Engineer: The site on this NIPSNAP domain-containing protein from Bradyrhizobium mixes greasy and charged side chains across a helical surface and a strand. A binder has to cover the former without stranding the latter.

The target is MAVVVQYVVKPNPGGDLAGILELAKESAGLWRKHGGKPRFWSVAVGEAGNFVFSVNFETFSAYGAAVDKLNADPAFHTWQAKRLKAGLTTLVRANMAIEIEL

The starting minibinder is GINVNLNIFESGTIFLQIMVPKREEGKSDEYKEAIAIIKKDGSLEVYVSEEEDYEIVKEKFVRFVNEAKTEEEAKELAQEIAEELYREL

Predicted structure:
């Protein structure tokens, strides 16, 4: 069963879209390194103006392995510090969903 | 809820991330976040999501550096500090 993890973020005042994209690209590289398929979305309807960073995995165990590897990866922790120092977004919610096959 | 992520690397570097829900009405699904990076030489880097919280957070992280002597003590103190920050921020 496929798994998706989603991080919904709200841009903080100041509107540095280029900086937001740079941080998202760096995060995507880290998740991709550990087996994820990242996507970055602009919310067009509902919470318009927010972004979603999502990562797909083919299985729940692949997601679990990726999280373990990210937590052990110093580059991921460096990225977390960089993201927080930049102050470009606020985390609104994080979800992990499991596919229900139709 | 309160999230604590503590990692101690083979290099001696310690990464501590604390996330606490905001207590402002209408923002309870948002978080305040604090990160400490503590290097083997004792240097402490402190990052906060809101600048006004820096001094309070730094004081807690200085205590963490000074008092946690074992991994078990570090885990217990990190959780204690996270709970204090939730009440104080």
């Amino acid at each position: 069963m496929a798994v998706v993890v989603q991080y919904v973020v709200k841009p903080n005042p100041g509107g540095d879209l280029a900086g937001i994209l740079e941080l998202a690209k760096e995060s995507a590289g880290l998740w991709r390194k550990h087996g994820g398929k990242p996507r970055f979305w602009s919310v067009a309807v509902g919470e318009a103006g927010n972004f979603v960073f999502s990562v797909n995995f083919e299985t729940f165990s692949a997601y679990g392995a990726a999280v373990d590897k990210l937590n052990a990866d110093p580059a991921f922790h460096t990225w977390q510090a960089k993201r927080l120092k930049a102050g470009l977004t606020t985390l609104v919610r994080a979800n992990m969903a499991i596919e229900i096959e139709l | 809820g309160i999230n604590v992520n503590l990692n101690i690397f083979e290099s001696g570097t310690i990464f501590l991330q604390i996330m606490v829900p905001k207590r402002e009405e209408g923002k309870s699904d948002e978080y305040k976040e604090a990160i400490a990076i503590i290097k083997k030489d004792g240097s402490l880097e402190v990052y906060v999501s809101e600048e006004e919280d820096y001094e309070i957070v730094k004081e807690k992280f200085v205590r963490f550096v000074n008092e946690a002597k074992t991994e078990e003590e570090a885990k217990e103190l990190a959780q204690e500090i996270a709970e204090e920050l939730y009440r104080e921020l």

Analyst: All structures and outcomes here are computed predictions, with no laboratory measurement behind them. Initially, the binder's sheet lies against the target's helical stretch from Ala72 to Lys85.

Engineer: What comes of changing the binder's glutamine 17 to histidine and glutamate 76 to lysine?

Analyst: Gln17, in the second strand, grazes target Gln80 and Arg83; helical Glu76 has no steady contact. Predicted binding is much stronger, making this the current lead. His17 rests against Gln80, which binder Phe15 leaves. Binder Asn5 gains a hydrogen bond to target Asn71, Tyr31 a backbone hydrogen bond to target Leu91, and Glu30 contact with target Val92. Histidine may reseat the sheet, though neither replacement is isolated.

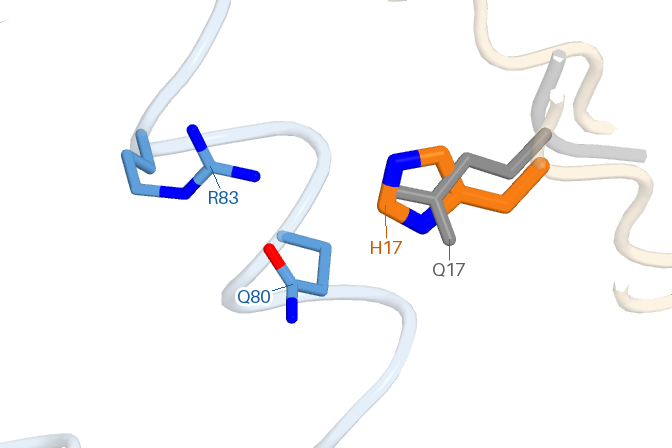
Glutamine 17 to histidine beside target Gln80 and Arg83, with the old side chain gray, the new orange and the target blue. Each close-up shows one of several predicted models, with close polar atoms joined by dashes; only those that persist from model to model count as bonds in the text.

Engineer: And aspartate 29 to phenylalanine with glutamate 33 to phenylalanine?

Analyst: Loop residue Asp29 brushes target Leu91, Val92 and Arg93; Glu33, in the third strand, salt-bridges target Arg83 and touches Leu84. This scores far below the lead. No reliable pose emerges, perhaps because phenylalanine cannot balance arginine's charge.

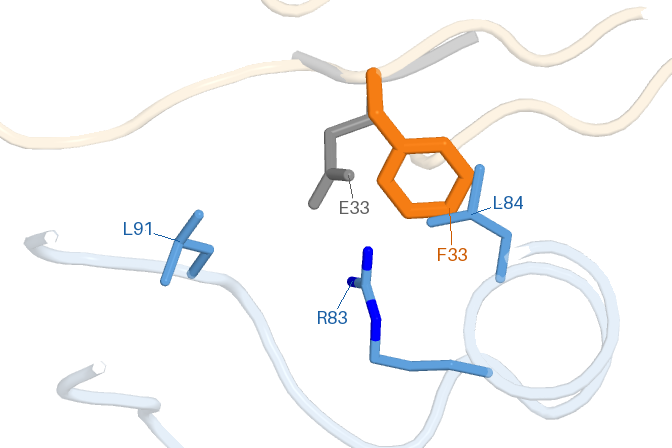
Glutamate 33 to phenylalanine, overlaid on the earlier pose, near target Arg83, Leu84 and Leu91.

Engineer: What about glutamate 25 to serine and glutamate 50 to aspartate?

Analyst: Both sit in loops without lasting target contact. The predicted effect is positive, and both are kept. Neither new residue engages the target, but binder Asp29 gains a salt bridge to target Arg93, and Phe9 reaches target Asp73. Any influence seems indirect.

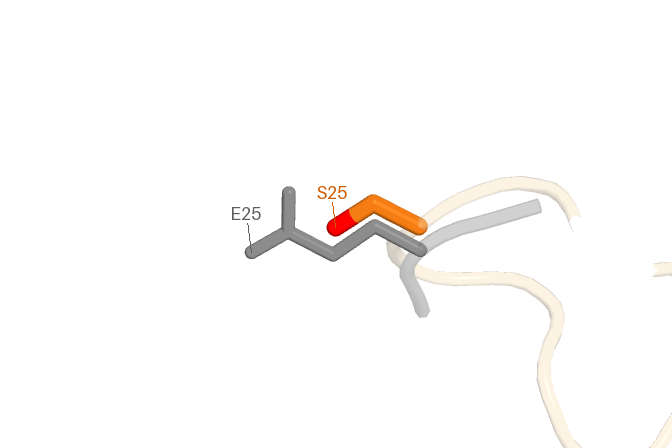
Glutamate 25 to serine, with no target residue close enough to draw.

Engineer: Lysine 22 to threonine and tyrosine 31 to threonine?

Analyst: Loop residue Lys22 skims target Thr90; third-strand Tyr31 touches target Leu91 and bonds to its backbone. The pair comes out ahead in the prediction and becomes the current lead. Thr31 preserves both interactions, while Thr22 has no steady partner. Binder Phe9, Met19 and Glu30 lose target Asp73, Leu91 and Val92, respectively. Contacts don't explain the gain; threonine's preference for strands might.

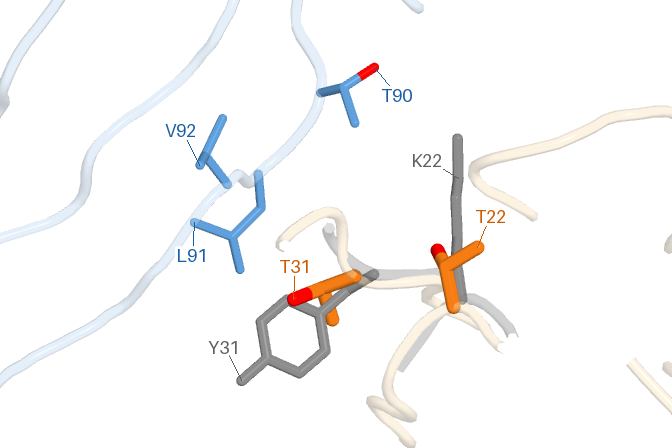
Tyrosine 31 to threonine and lysine 22 to threonine, near target Thr90, Leu91 and Val92.

Engineer: How about asparagine 5 to glutamine and glutamate 33 to alanine?

Analyst: First-strand Asn5 hydrogen-bonds to target Asn71; Glu33 pairs with target Arg83 and now touches both Leu84 and Leu91. Predicted binding is much weaker, with no dependable placement. Alanine's missing charge or glutamine's extra length could be responsible.

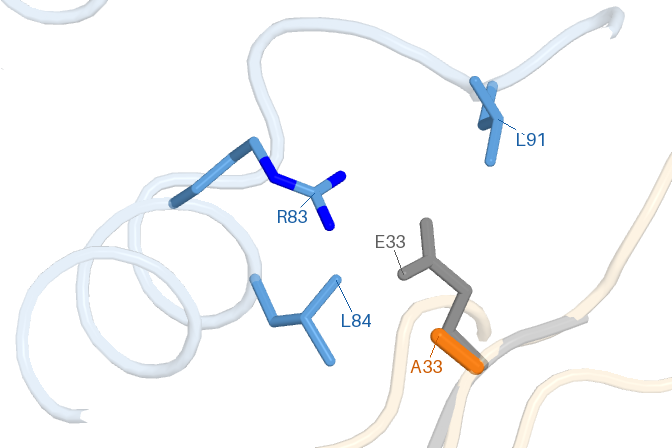
Glutamate 33 to alanine, overlaid on the earlier pose, near target Arg83, Leu84 and Leu91.

Engineer: Phenylalanine 15 to threonine with glutamate 33 to methionine?

Analyst: Second-strand Phe15 lies against target His77 and Thr78, while Glu33 holds target Arg83. This round falls far behind in the prediction, its pose uncertain. Threonine probably covers less helix, and methionine offers length without charge.

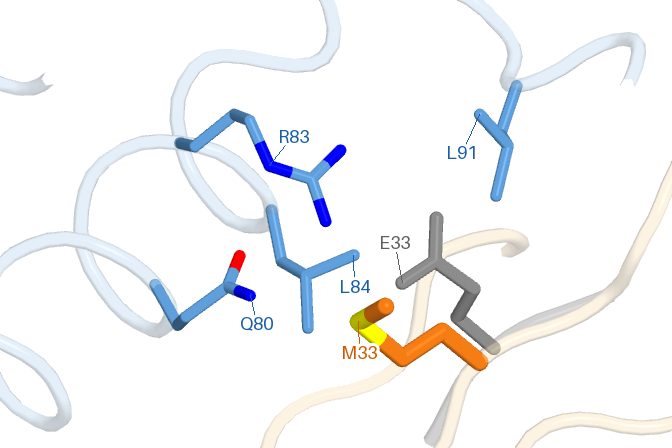
Glutamate 33 to methionine, near target Gln80, Arg83, Leu84 and Leu91.

Engineer: Glutamate 33 to glycine and tyrosine 47 to methionine?

Analyst: Glu33 bridges to target Arg83; fourth-strand Tyr47 covers target Ala81, Leu84 and Lys85. The predicted effect is strongly negative, leaving no trustworthy pose. Glycine may loosen the strand, compounding the loss of a charge and a ring.

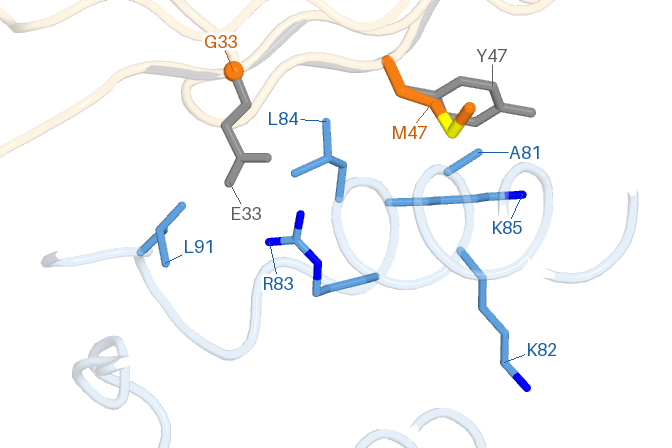
Tyrosine 47 to methionine and glutamate 33 to glycine, overlaid on the earlier pose, near target Arg83, Leu84 and Lys85.

Engineer: What follows from asparagine 5 to arginine and glutamate 30 to proline?

Analyst: Asn5 bonds to target Asn71; loop residue Glu30 salt-bridges target Lys10 and touches Thr90. The variant scores far below the lead. Arg5 only grazes target Asn71, Phe76 and Gln80, and Pro30 skims target Thr90 through Val92. Losing two polar anchors is the likely cost.

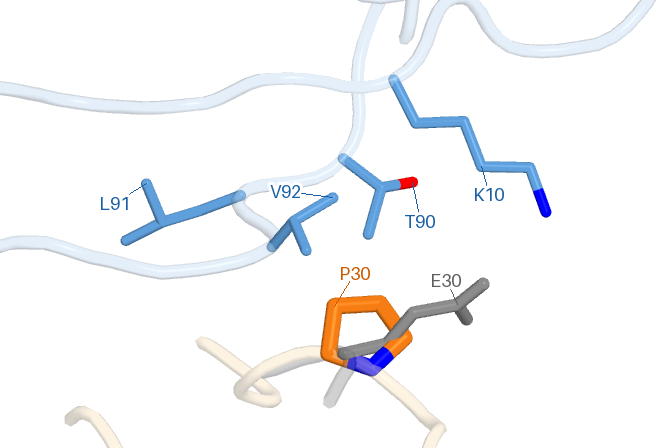
Glutamate 30 to proline, near target Lys10, Thr90, Leu91 and Val92.

Engineer: Threonine 31 to lysine with glutamate 33 to methionine?

Analyst: Thr31 pairs with target Leu91's backbone, Glu33 with target Arg83. Predicted binding is far weaker, and the pose is unresolved. Lysine could still make a backbone bond, so the lost acid seems the likelier cause.

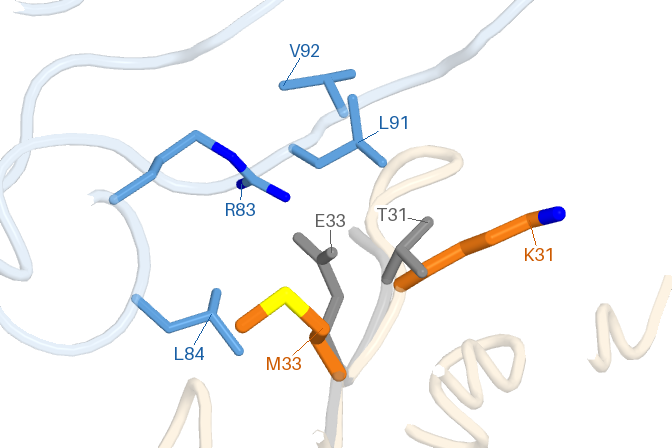
Glutamate 33 to methionine and threonine 31 to lysine, overlaid on the earlier pose, near target Arg83 and Leu91.

Engineer: And phenylalanine 9 to tyrosine with tyrosine 47 to valine?

Analyst: First-strand Phe9 covers target Ala72, Pro74 and His77; Tyr47 covers target Ala81, Leu84 and Lys85. These come out far behind in the prediction. Tyr9 hydrogen-bonds to His77 but loses Ala72, and Val47 loses Ala81. Binder Glu45 gains a salt bridge to Lys85, yet the new polar contacts apparently cannot repay the lost nonpolar ones.

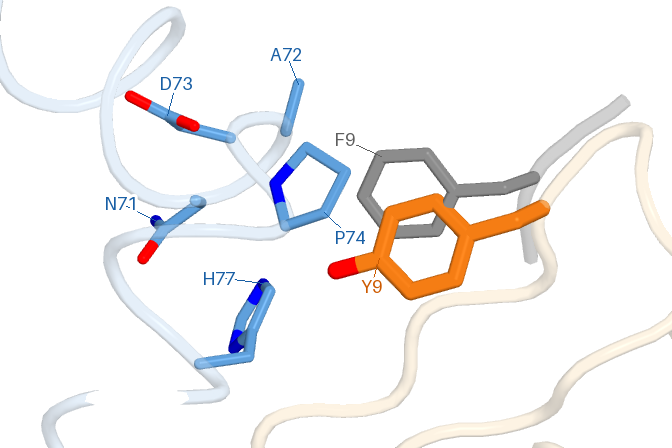
Phenylalanine 9 to tyrosine, near target Ala72, Pro74 and His77.

Engineer: Glutamate 33 to aspartate and isoleucine 35 to valine?

Analyst: Glu33 reaches target Arg83; its strand neighbor Ile35 nestles against target Gln80, Ala81 and Leu84. The predicted effect is sharply negative, without a reliable pose. Each replacement keeps its chemistry but loses a carbon, suggesting that reach matters.

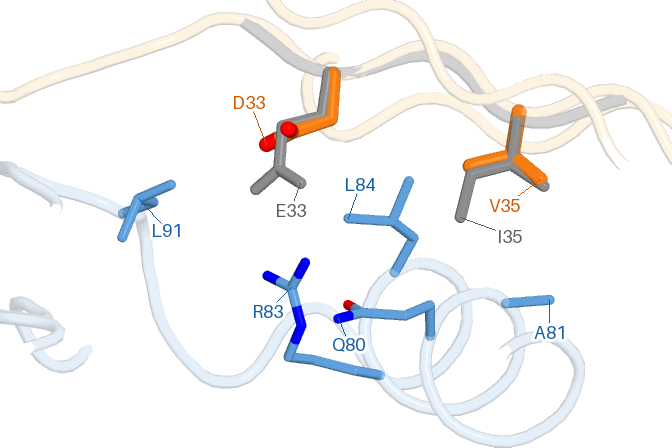
Isoleucine 35 to valine and glutamate 33 to aspartate, overlaid on the earlier pose, near target Gln80, Arg83 and Leu84.

Engineer: Asparagine 7 to glutamate with isoleucine 35 to threonine?

Analyst: First-strand Asn7 touches target His77; Ile35 meets target Gln80, Ala81 and Leu84. This scores far below the lead and cannot be placed confidently. Burying a new charge or hydroxyl may be costly.

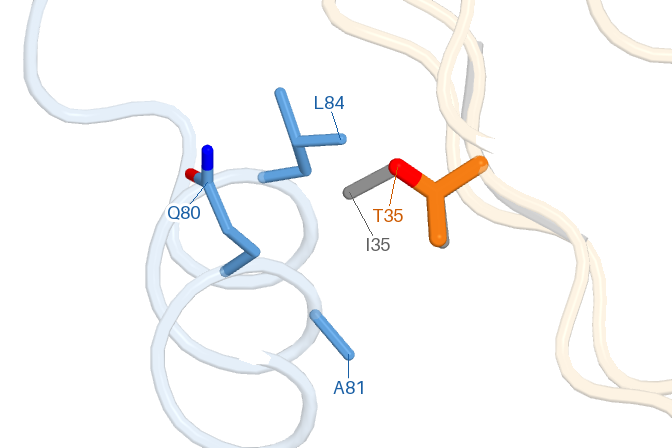
Isoleucine 35 to threonine, near target Gln80, Ala81 and Leu84.

Engineer: What about histidine 17 to aspartate and threonine 31 to tyrosine?

Analyst: His17 leans on target Gln80, Thr31 on target Leu91. Predicted binding is much weaker, with no settled pose. Earlier leads accommodate Tyr31, so suspicion falls mainly on the short, charged aspartate.

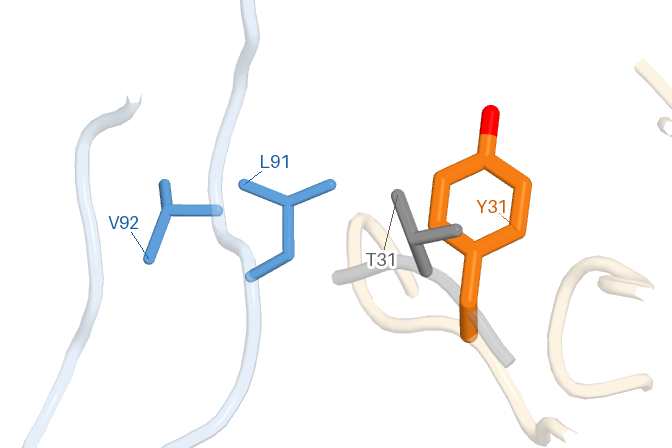
Threonine 31 to tyrosine, near target Leu91 and Val92.

Engineer: Histidine 17 to glutamate and glutamate 33 to valine?

Analyst: His17 contacts target Gln80, and Glu33 target Arg83, Leu84 and Leu91. The prediction puts this far behind, its placement uncertain. An acid at 17 apparently cannot substitute for one at 33.

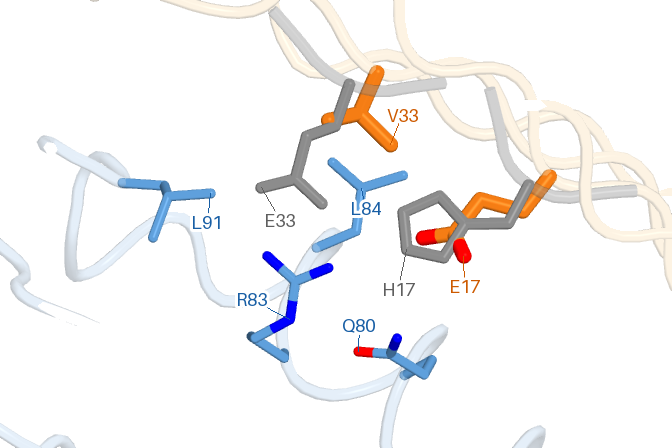
Glutamate 33 to valine and histidine 17 to glutamate, near target Gln80, Arg83, Leu84 and Leu91.

Engineer: Aspartate 29 to lysine with glutamate 30 to asparagine?

Analyst: In the current lead, Asp29 sits near the like-charged target Glu47, while Glu30 pairs with target Lys10. The predicted effect is large and negative. Lys29 finds no steady partner, and Asn30 merely brushes target Leu91. The lost salt bridge probably outweighs any relief from repulsion.

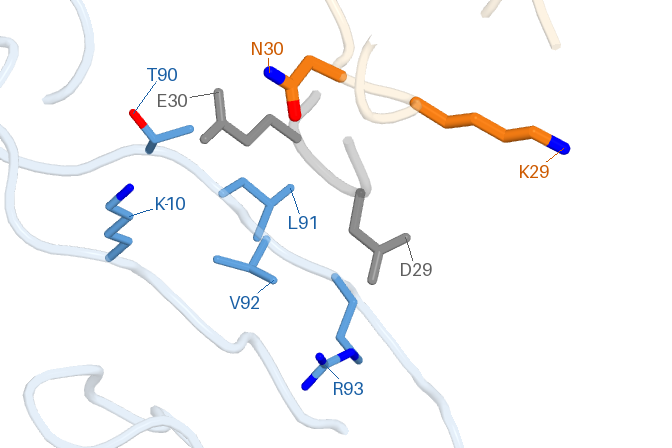
Glutamate 30 to asparagine and aspartate 29 to lysine, near target Lys10, Leu91 and Arg93.

Engineer: Histidine 17 to aspartate and tyrosine 47 to glutamate?

Analyst: His17 meets target Gln80; Tyr47 spans target Ala81, Leu84 and Lys85. This round scores far below the lead, yielding no credible pose. Acids likely cover this helix less well than rings.

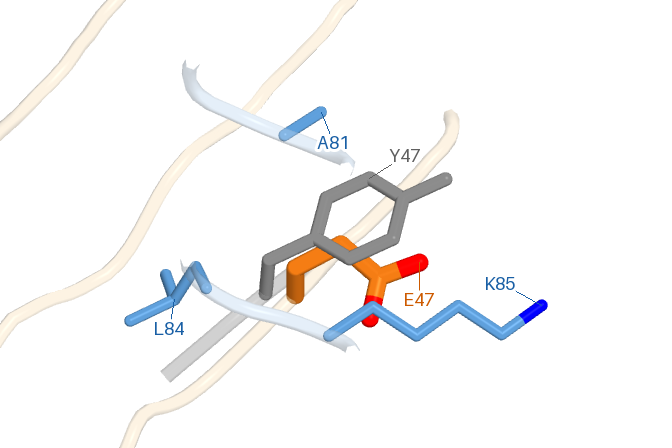
Tyrosine 47 to glutamate, near target Ala81, Leu84 and Lys85.

Engineer: And phenylalanine 9 to tyrosine with threonine 31 to tyrosine?

Analyst: Phe9 touches target Ala72, Pro74 and His77; Thr31 pairs with target Leu91. Predicted binding is much weaker. Tyr9 again trades Ala72 for a hydrogen bond to His77. Tyr31 keeps the backbone bond and adds target Val92, while binder Ile35 loses target Ala81. Tyr9's hydroxyl may shift the sheet, though it never appears alone.

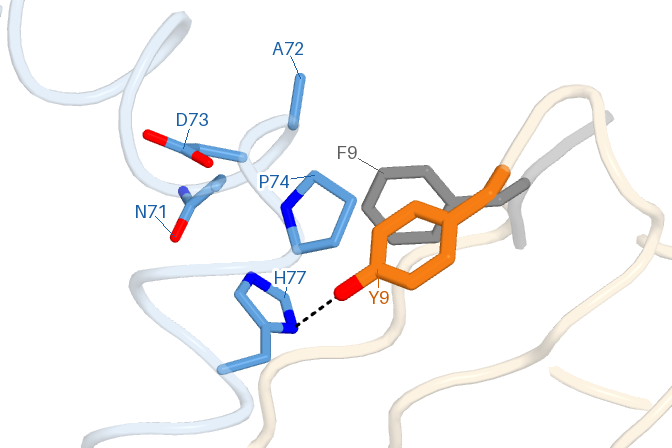
Phenylalanine 9 to tyrosine, beside target Asn71 through Pro74 and His77.

Engineer: Which design is best overall?

Analyst: The fourth round's, which scores far above the start and has a confidently predicted interface. It carries His17, Thr22, Ser25, Thr31, Asp50 and Lys76.

Its sequence is GINVNLNIFESGTIFLHIMVPTRESGKSDETKEAIAIIKKDGSLEVYVSDEEDYEIVKEKFVRFVNEAKTEEEAKKLAQEIAEELYREL

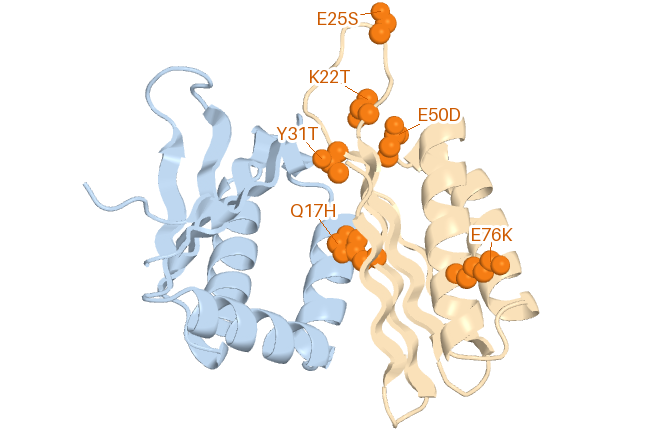
The whole final complex, target pale blue and binder pale orange, with side chains that differ from the start as orange spheres.

Engineer: So what does this target want from a binder?

Analyst: Replacements come in pairs, so individual preferences are inferences. Against the target's helical surface, the predictions favor a sheet presenting rings at Phe9, Phe15, His17 and Tyr47, nonpolar bulk at Ile35, and neutral amides at Asn5 and Asn7. They favor a strand-forming residue such as Thr31 pairing with target Leu91's backbone, and long acids at Glu30 and Glu33 for target Lys10 and Arg83. Every variant replacing Glu33 falls far behind, even with aspartate. The predictions argue against removing those salt bridges, shrinking the side chains that cover the helix, placing acids against it, or adding a hydroxyl to binder Phe9.